# Designing a nanobody against a phage XkdN-like protein

The target is a phage XkdN-like protein from Lentilactobacillus: MTENLNDFLLENVDNEPETEEIEFKGFKSPFVIKSLTATELKEIQKRHTRKVLNKQTRTVTVDSDADAISDDLIVSSIVVPDLNNAQLQKSWGVVANPGKLLRKMLLAGQYGELAEKVQTLSGFDAEDLTSLVDEAKK

The starting nanobody, numbered sequentially along its chain: QVQLVESGGGLVQPRGSLRLSCAASGFTVFFQAMSWYRQAPGKEREMVSTIEPFFGETNYSDSVKGRFTISRDNAKNTVYLHMNSLKPEDTAVYYCNAEGNPSVPWGQGTQVTVSS

Co-folded model of the target and the binder:
């Protein structure tokens, strides 16, 4: 059996993230998102998730900030527009806060759609198409 | 509107099994540490199990390890508690909770009764 190590070398794989364009009402240009790697997602989780020991029950509980996680995930995925651009932030009345910027720019439903698409594009679609088919039958 | 709705409780014989469901709306469980808690009459609410955001690492109290399994269906935005080998001491109202997120109110819970 011949080793296929060369097939896995960085120079021999397509390591570009997947991208997707999303058009939102109110914007003349589409948003563009990219897939995130497992390393990037783990880093986001670590930034916003804390493990706390409960001495009485001798159990570990997990404390996380879901809004911060959602903002961090989506902001990390957005390629267009550049949410770190100071002129863009200033035009929406924010300072050095791309998550707040995003929540100001988008309607709640648009933010939710973006979160769902980032999850799917990064490979966290465990239901495959089954859930979407079930929704369509309704 | 942000809410959690528990279901699937009932009366079950000892050593029986149940699956509880926690349907979330107004937020995404994938991004959130989600937990099951239970409270028996006259006792303090206690943590049963937790599932972490993203990769779904799980934690269990000593009293349920090996018998209960927490899981998550991201497409249905639902968290489950699979309970096996049920004992009378598992009798309680079971609640799911978005751990560390005060914006998510507790639901009504679902009653699990294990008959002796």
């Amino acid at each position: 059996m011949t080793e296929n190590l060369n097939d896995f070398l960085l120079e021999n794989v397509d390591n570009e993230p997947e991208t997707e364009e999303i058009e939102f009402k109110g914007f003349k240009s589409p948003f563009v998102i990219k897939s995130l790697t497992a390393t990037e997602l783990k880093e986001i989780q670590k930034r916003h998730t804390r493990k706390v020991l409960n001495k009485q029950t001798r159990t570990v509980t997990v404390d996380s900030d879901a809004d911060a996680i959602s903002d961090d995930l989506i902001v990390s995925s957005i390629v267009v527009p550049d949410l770190n651009n100071a002129q863009l932030q200033k035009s929406w009345g924010v300072v050095a806060n791309p998550g707040k910027l995003l929540r100001k720019m988008l309607l709640a439903g648009q933010y939710g759609e973006l979160a769902e698409k980032v999850q799917t594009l990064s490979g966290f679609d465990a239901e495959d198409l089954t859930s979407l088919v079930d929704e369509a039958k309704k | 509107q942000v809410q959690l709705v528990e279901s699937g409780g009932g009366l079950v014989q000892p050593r029986g099994s149940l699956r509880l469901s926690c349907a979330a709306s107004g937020f995404t469980v994938f991004f959130q540490a989600m937990s099951w808690y239970r409270q028996a009459p006259g006792k303090e609410r206690e943590m049963v199990s937790t599932i972490e955001p993203f990769f779904g690492e799980t934690n269990y109290s000593d009293s349920v390890k090996g018998r209960f399994t927490i899981s998550r269906d991201n497409a249905k935005n639902t968290v489950y508690l699979h309970m096996n080998s049920l004992k009378p001491e598992d009798t309680a109202v079971y609640y799911c909770n978005a751990e560390g997120n005060p914006s998510v109110p507790w639901g009504q819970g679902t009653q699990v009764t294990v008959s002796s």

Every structure and binding outcome here comes from computation, not from measurement.

## The CDR loops

Trial 1: What does Q32->E + E52->Q do? These binder residues sit in CDR1 and CDR2, and their contacts are unknown because the starting design has no reliable pose.

Prediction: Moving the negative charge between loops weakens binding. The pose stays uncertain, so contacts cannot explain why.

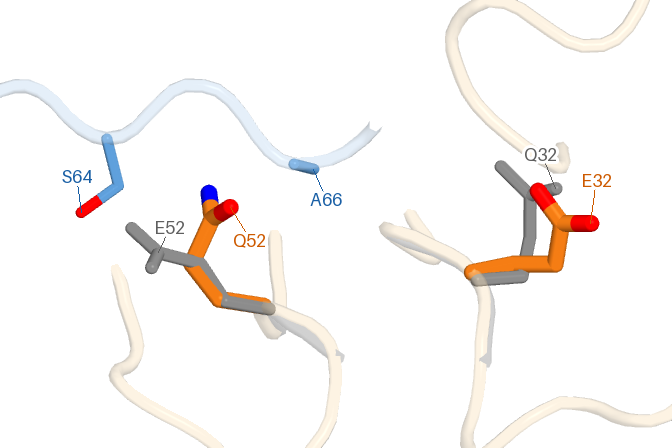
Q32->E + E52->Q near target S64 and A66, with the old binder laid onto the new pose; old side chains are gray, new ones orange and target residues blue. Here and below, any dashes link polar atoms that lie close in one sampled model; the text follows the consensus of the predictions, so the two can differ.

Trial 2: How does F31->W + Q32->R fare? Neither CDR1 residue has a known partner.

Prediction: The larger ring and added positive charge together weaken binding, again without a dependable pose to interpret.

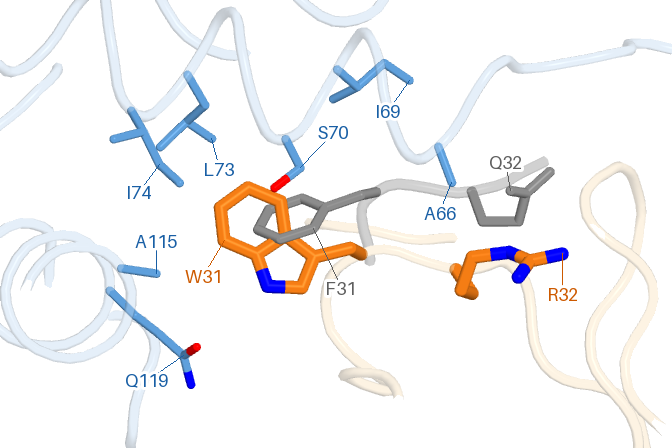
F31->W + Q32->R with target A66, I69, S70, L73 and Q119.

Trial 3: What about E52->Q alone, which neutralizes this still unplaced CDR2 glutamate?

Prediction: Binding weakens. No clear pose emerges, but since the shape hardly changes, the charge probably matters.

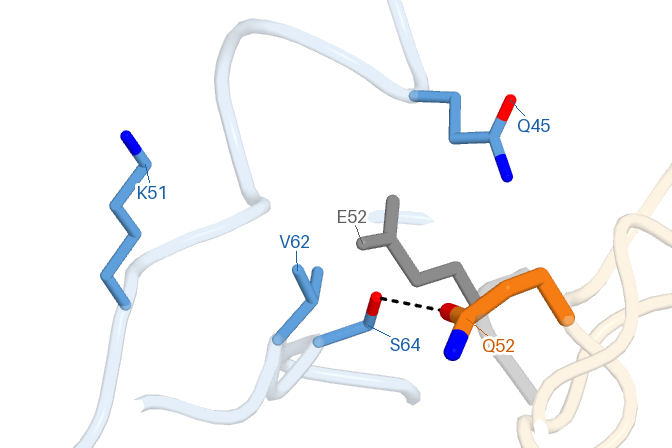
E52->Q with target Q45, K51, V62 and S64.

Trial 4: What follows from F54->L + N101->A? Both shrink a side chain of unknown contacts, in CDR2 and CDR3 respectively.

Prediction: Binding strengthens greatly, and this becomes the working design. A credible pose appears, with binder L54 against the target's helical I44, Q45 and I69, while binder A101 makes no consistent contact. Leucine may fit between the helices better than a rigid ring, though the two mutations cannot be credited separately.

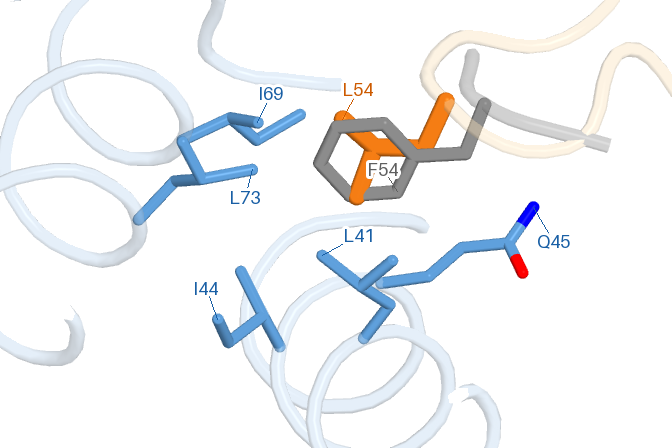
F54->L with target L41, I44, Q45, I69 and L73.

Trial 5: How does L54->V + F55->H compare? Binder L54 rests on target I44, Q45 and I69, and its CDR2 neighbor F55 on target A38, L41 and K42.

Prediction: Binding weakens sharply, and the pose becomes unreliable. Valine has less reach and histidine is more polar, so either could loosen this largely nonpolar contact.

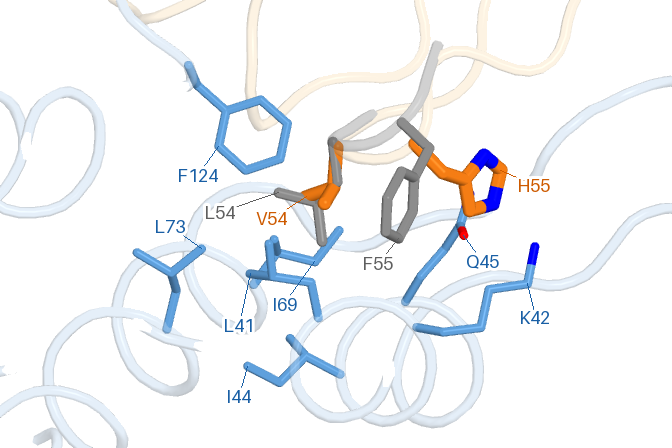
L54->V + F55->H laid onto the earlier design's pose, with target L41, K42, I44, Q45 and I69.

## Around the target's strands

Trial 6: What happens with T50->K? This CDR2 threonine lies against V62 on a target strand.

Prediction: The mutation weakens binding severely and leaves no trustworthy pose. A likely cause is the cost of burying a positive charge beside a nonpolar valine.

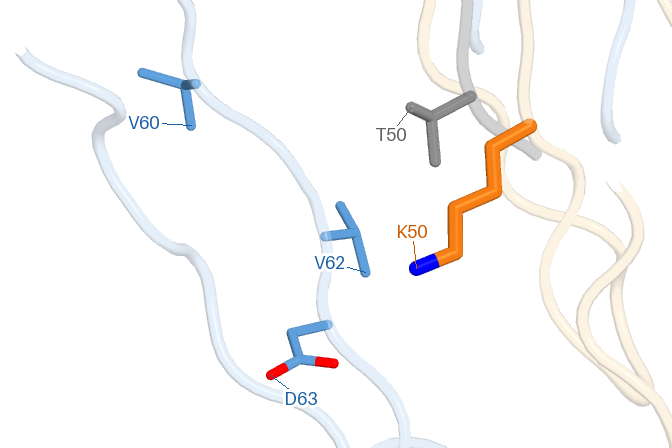
T50->K with target V60, V62 and D63.

Trial 7: What does E99->W do in CDR3, where the glutamate only grazes target V62 and S64?

Prediction: Binding is much weaker, with no settled pose. Such faint contacts explain little, though tryptophan may crowd the strand or reshape the loop.

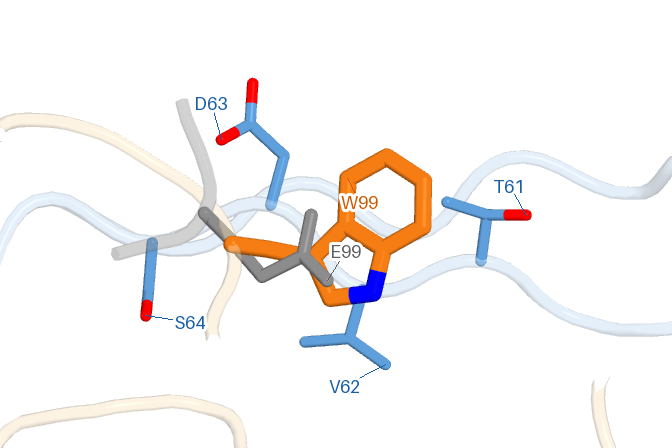
E99->W with target T61, V62, D63 and S64.

Trial 8: And F31->L + T50->Y? Binder F31 nestles among the target's helical A66, I69, S70, L73 and A115, while binder T50 meets target V62.

Prediction: Binding is essentially unchanged, so the working design stays. Binder L31 keeps only target I69 and S70, whereas binder Y50 covers target T61 and V62. The pose shifts: binder A33 forms a backbone hydrogen bond to target S64, binder P53 also meets that serine, binder M47 reaches target T61, and binder E52 leaves target V62. Gains on the strand may offset losses on the helices. Since tyrosine fits at position 50, bulk alone is unlikely to explain the lysine result.

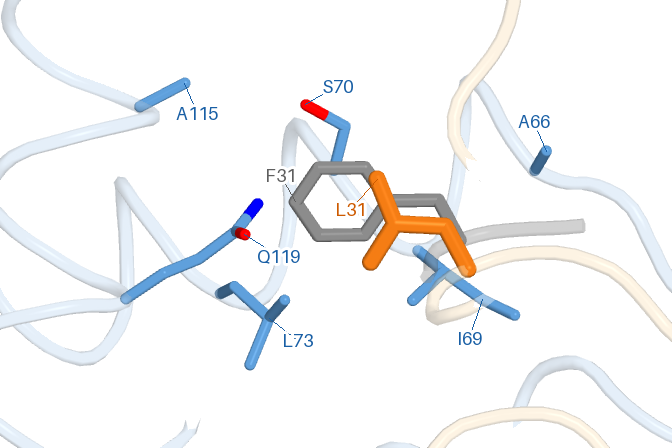
F31->L with target A66, I69, S70, L73, A115 and Q119.

## The helices and nearby lysines

Trial 9: What comes of E52->Y + L54->F? Binder E52 hydrogen-bonds to target Q45, forms a salt bridge with target K51 and touches target V62. Binder L54 sits on target I44, Q45 and I69.

Prediction: The pair weakens binding heavily, and the pose is no longer dependable. Tyrosine cannot make the salt bridge, and phenylalanine restores the starting residue. Either could be responsible, in line with trials 3 and 4.

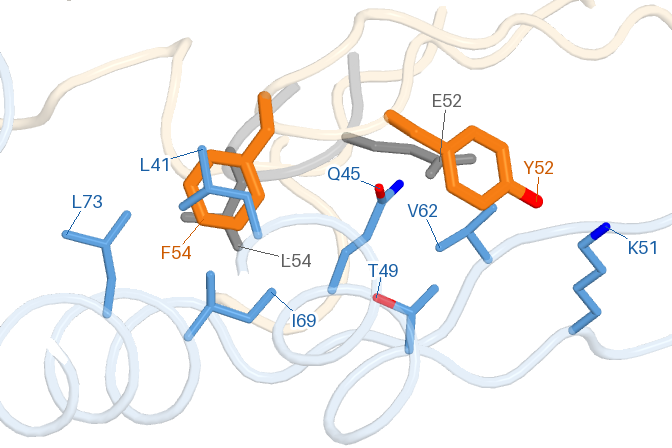
E52->Y + L54->F with target L41, Q45, K51, V62 and I69.

Trial 10: How does F55->S fare, replacing the ring that covers target A38, L41 and K42?

Prediction: Binding weakens greatly, with no clear pose left. Serine is probably too small and polar to cover this patch, which includes the hydrocarbon stem of the target's lysine.

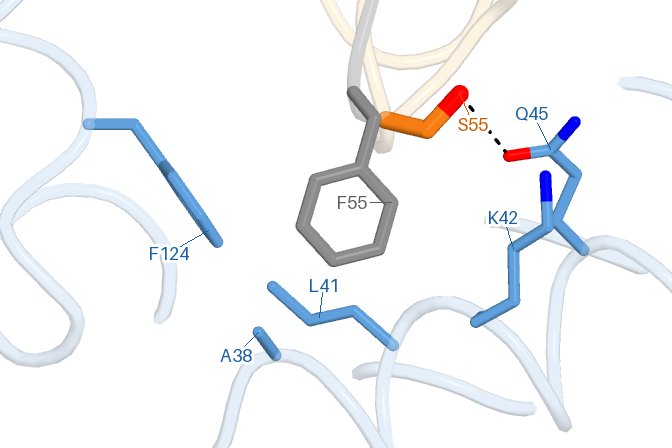
F55->S with target A38, L41, K42, Q45 and F124.

Trial 11: What does F31->Y do? It adds a hydroxyl to the ring lying among target A66, I69, S70, L73 and A115.

Prediction: It weakens binding. Binder Y31 hydrogen-bonds to target Q119, and binder L54 picks up target L41, but the ring loses target L73 and A115. The new bond apparently does not repay the lost nonpolar packing.

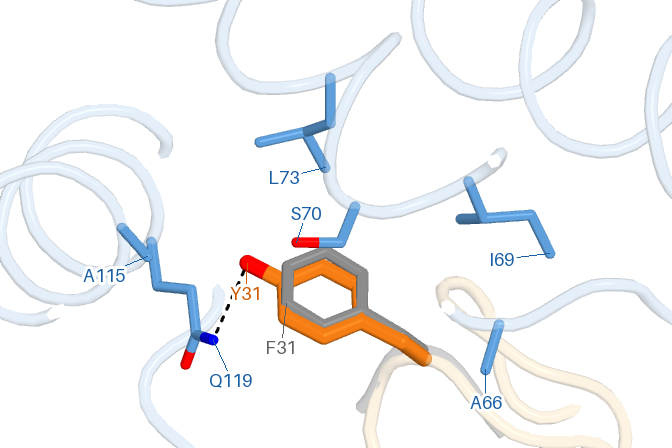
F31->Y with target A66, I69, S70, L73, A115 and Q119.

Trial 12: What about E57->P, at the CDR2 glutamate that forms a salt bridge with target K42?

Prediction: Far weaker binding follows, and the pose turns uncertain. Proline both removes the charge and constrains the backbone, so the loss could reflect either effect.

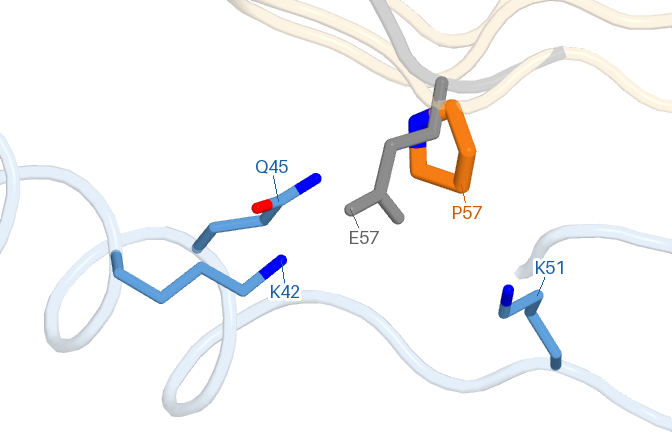
E57->P laid onto the earlier design's pose, with target K42, Q45 and K51.

## Around target Q119 and F124

Trial 13: How does F30->L compare? This CDR1 ring leans on target Q119 and F124.

Prediction: Binding weakens. Leucine keeps the same partners, but the pose shifts and binder F31 trades target A115 for Q119. A broad ring may suit target F124 better and help keep its neighbor seated.

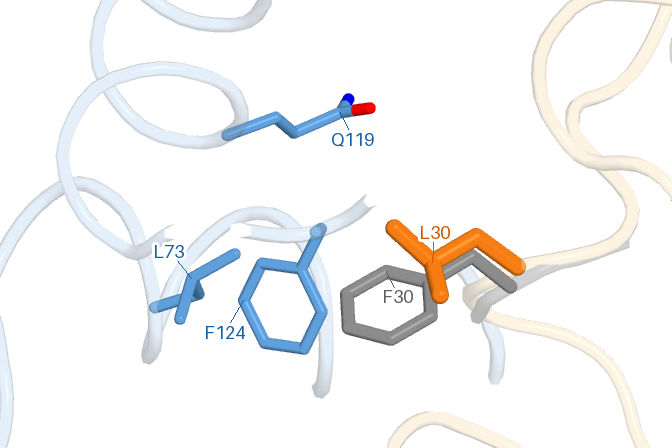
F30->L with target L73, Q119 and F124.

Trial 14: What does T28->N do, where the CDR1 threonine just brushes target Q119?

Prediction: It strengthens binding and is carried into the working design. The pose adjusts, and binder N28 hydrogen-bonds to target Q119. Its longer amide side chain likely reaches the glutamine more easily, here without giving up a nonpolar anchor.

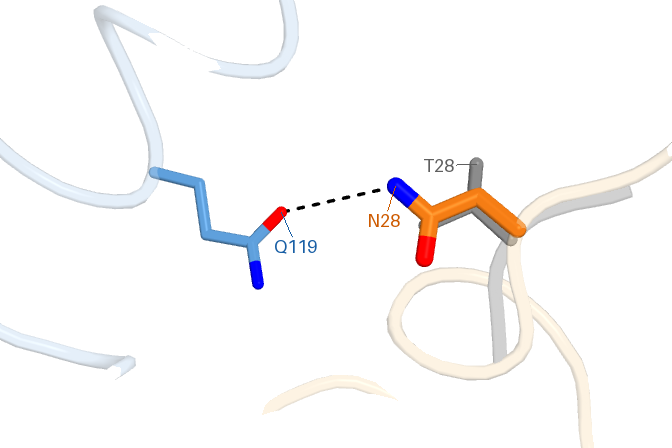
T28->N with target Q119.

Trial 15: What results from F30->Y + F55->Y? Binder F30 contacts target Q119 and F124, and binder F55 now spans target A38, L41, K42 and F124.

Prediction: Together, the hydroxyls weaken binding substantially. Binder Y30 keeps only target F124. Binder Y55 retains target K42 and gains a backbone hydrogen bond with target Q45, but loses its nonpolar partners. Binder N28 loses its hydrogen bond, and binder F31 moves from target A115 to Q119. Added polarity probably unsettles the packing, though neither tyrosine is tested alone.

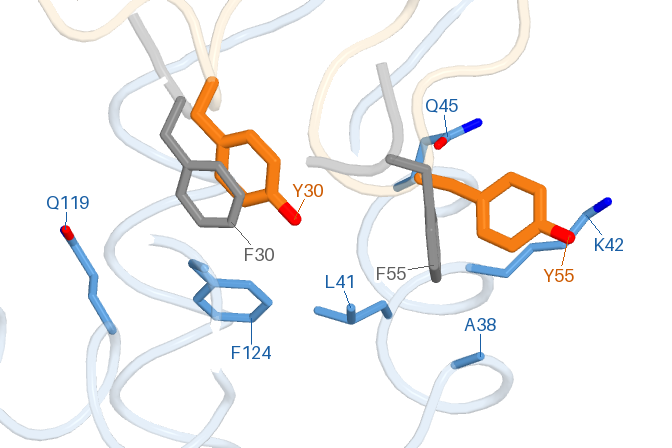
F30->Y + F55->Y with target A38, L41, K42, Q45, Q119 and F124.

Trial 16: What does F55->L do at that same ring, which rests on target A38, L41, K42 and F124?

Prediction: Binding strengthens, making this the working design. Binder L55 keeps all those partners except target F124, and binder L54 gains target L41. Elsewhere, binder Q32 leaves target A66 and binder E52 leaves target V62. Leucine stays nonpolar, unlike serine, histidine or tyrosine, and its smaller size may let CDR2 settle more snugly against the helix.

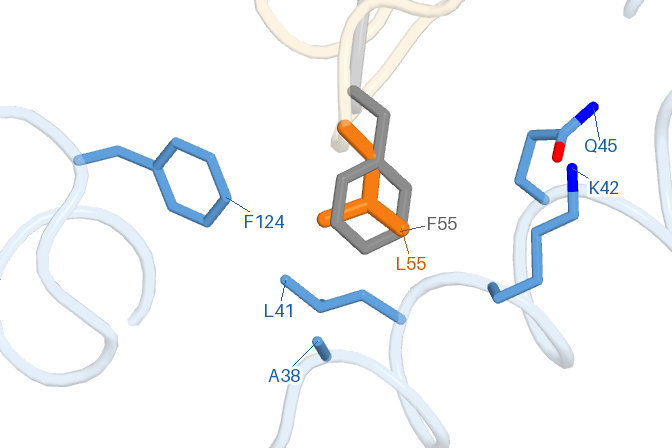
F55->L with target A38, L41, K42, Q45 and F124.

## What this target wants

The best design carries T28->N + F54->L + F55->L + N101->A. It has a confidently modelled interface and is predicted to bind far more strongly than the start.

Its sequence is: QVQLVESGGGLVQPRGSLRLSCAASGFNVFFQAMSWYRQAPGKEREMVSTIEPLLGETNYSDSVKGRFTISRDNAKNTVYLHMNSLKPEDTAVYYCNAEGAPSVPWGQGTQVTVSS

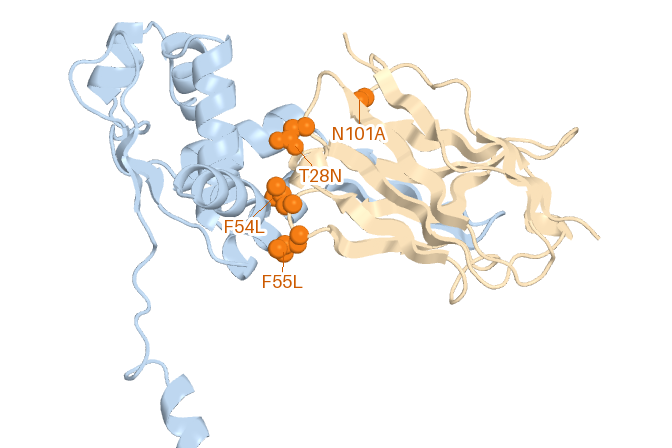
The whole final complex, with the target pale blue, the binder pale orange and side chains that differ from the start as orange spheres.

The predictions favor a nonpolar core built from CDR1 and CDR2. Leucines at binder 54 and 55 cover target A38, L41, K42, I44, Q45 and I69, with binder P53 also on target I69. Phenylalanine suits binder 30, against target Q119 and F124, and binder 31, against target I69, S70, L73 and A115.

Around that core, they favor matched polar partners: binder N28 with target Q119, binder E52 with target Q45 and K51, and binder E57 with target K42. Along the target's strand, binder A33 and T50 meet target V62, framework M47 meets target T59, and framework D62 forms a salt bridge with target R58. Of these strand contacts, only position 50 is varied, and it appears to accept an uncharged residue.

The predictions argue against lysine at binder 50, tryptophan at 99, proline at 57 and loss of the charge at 52. They also disfavor leucine at 30 and polar groups in the nonpolar core, even ones that bring a new hydrogen bond.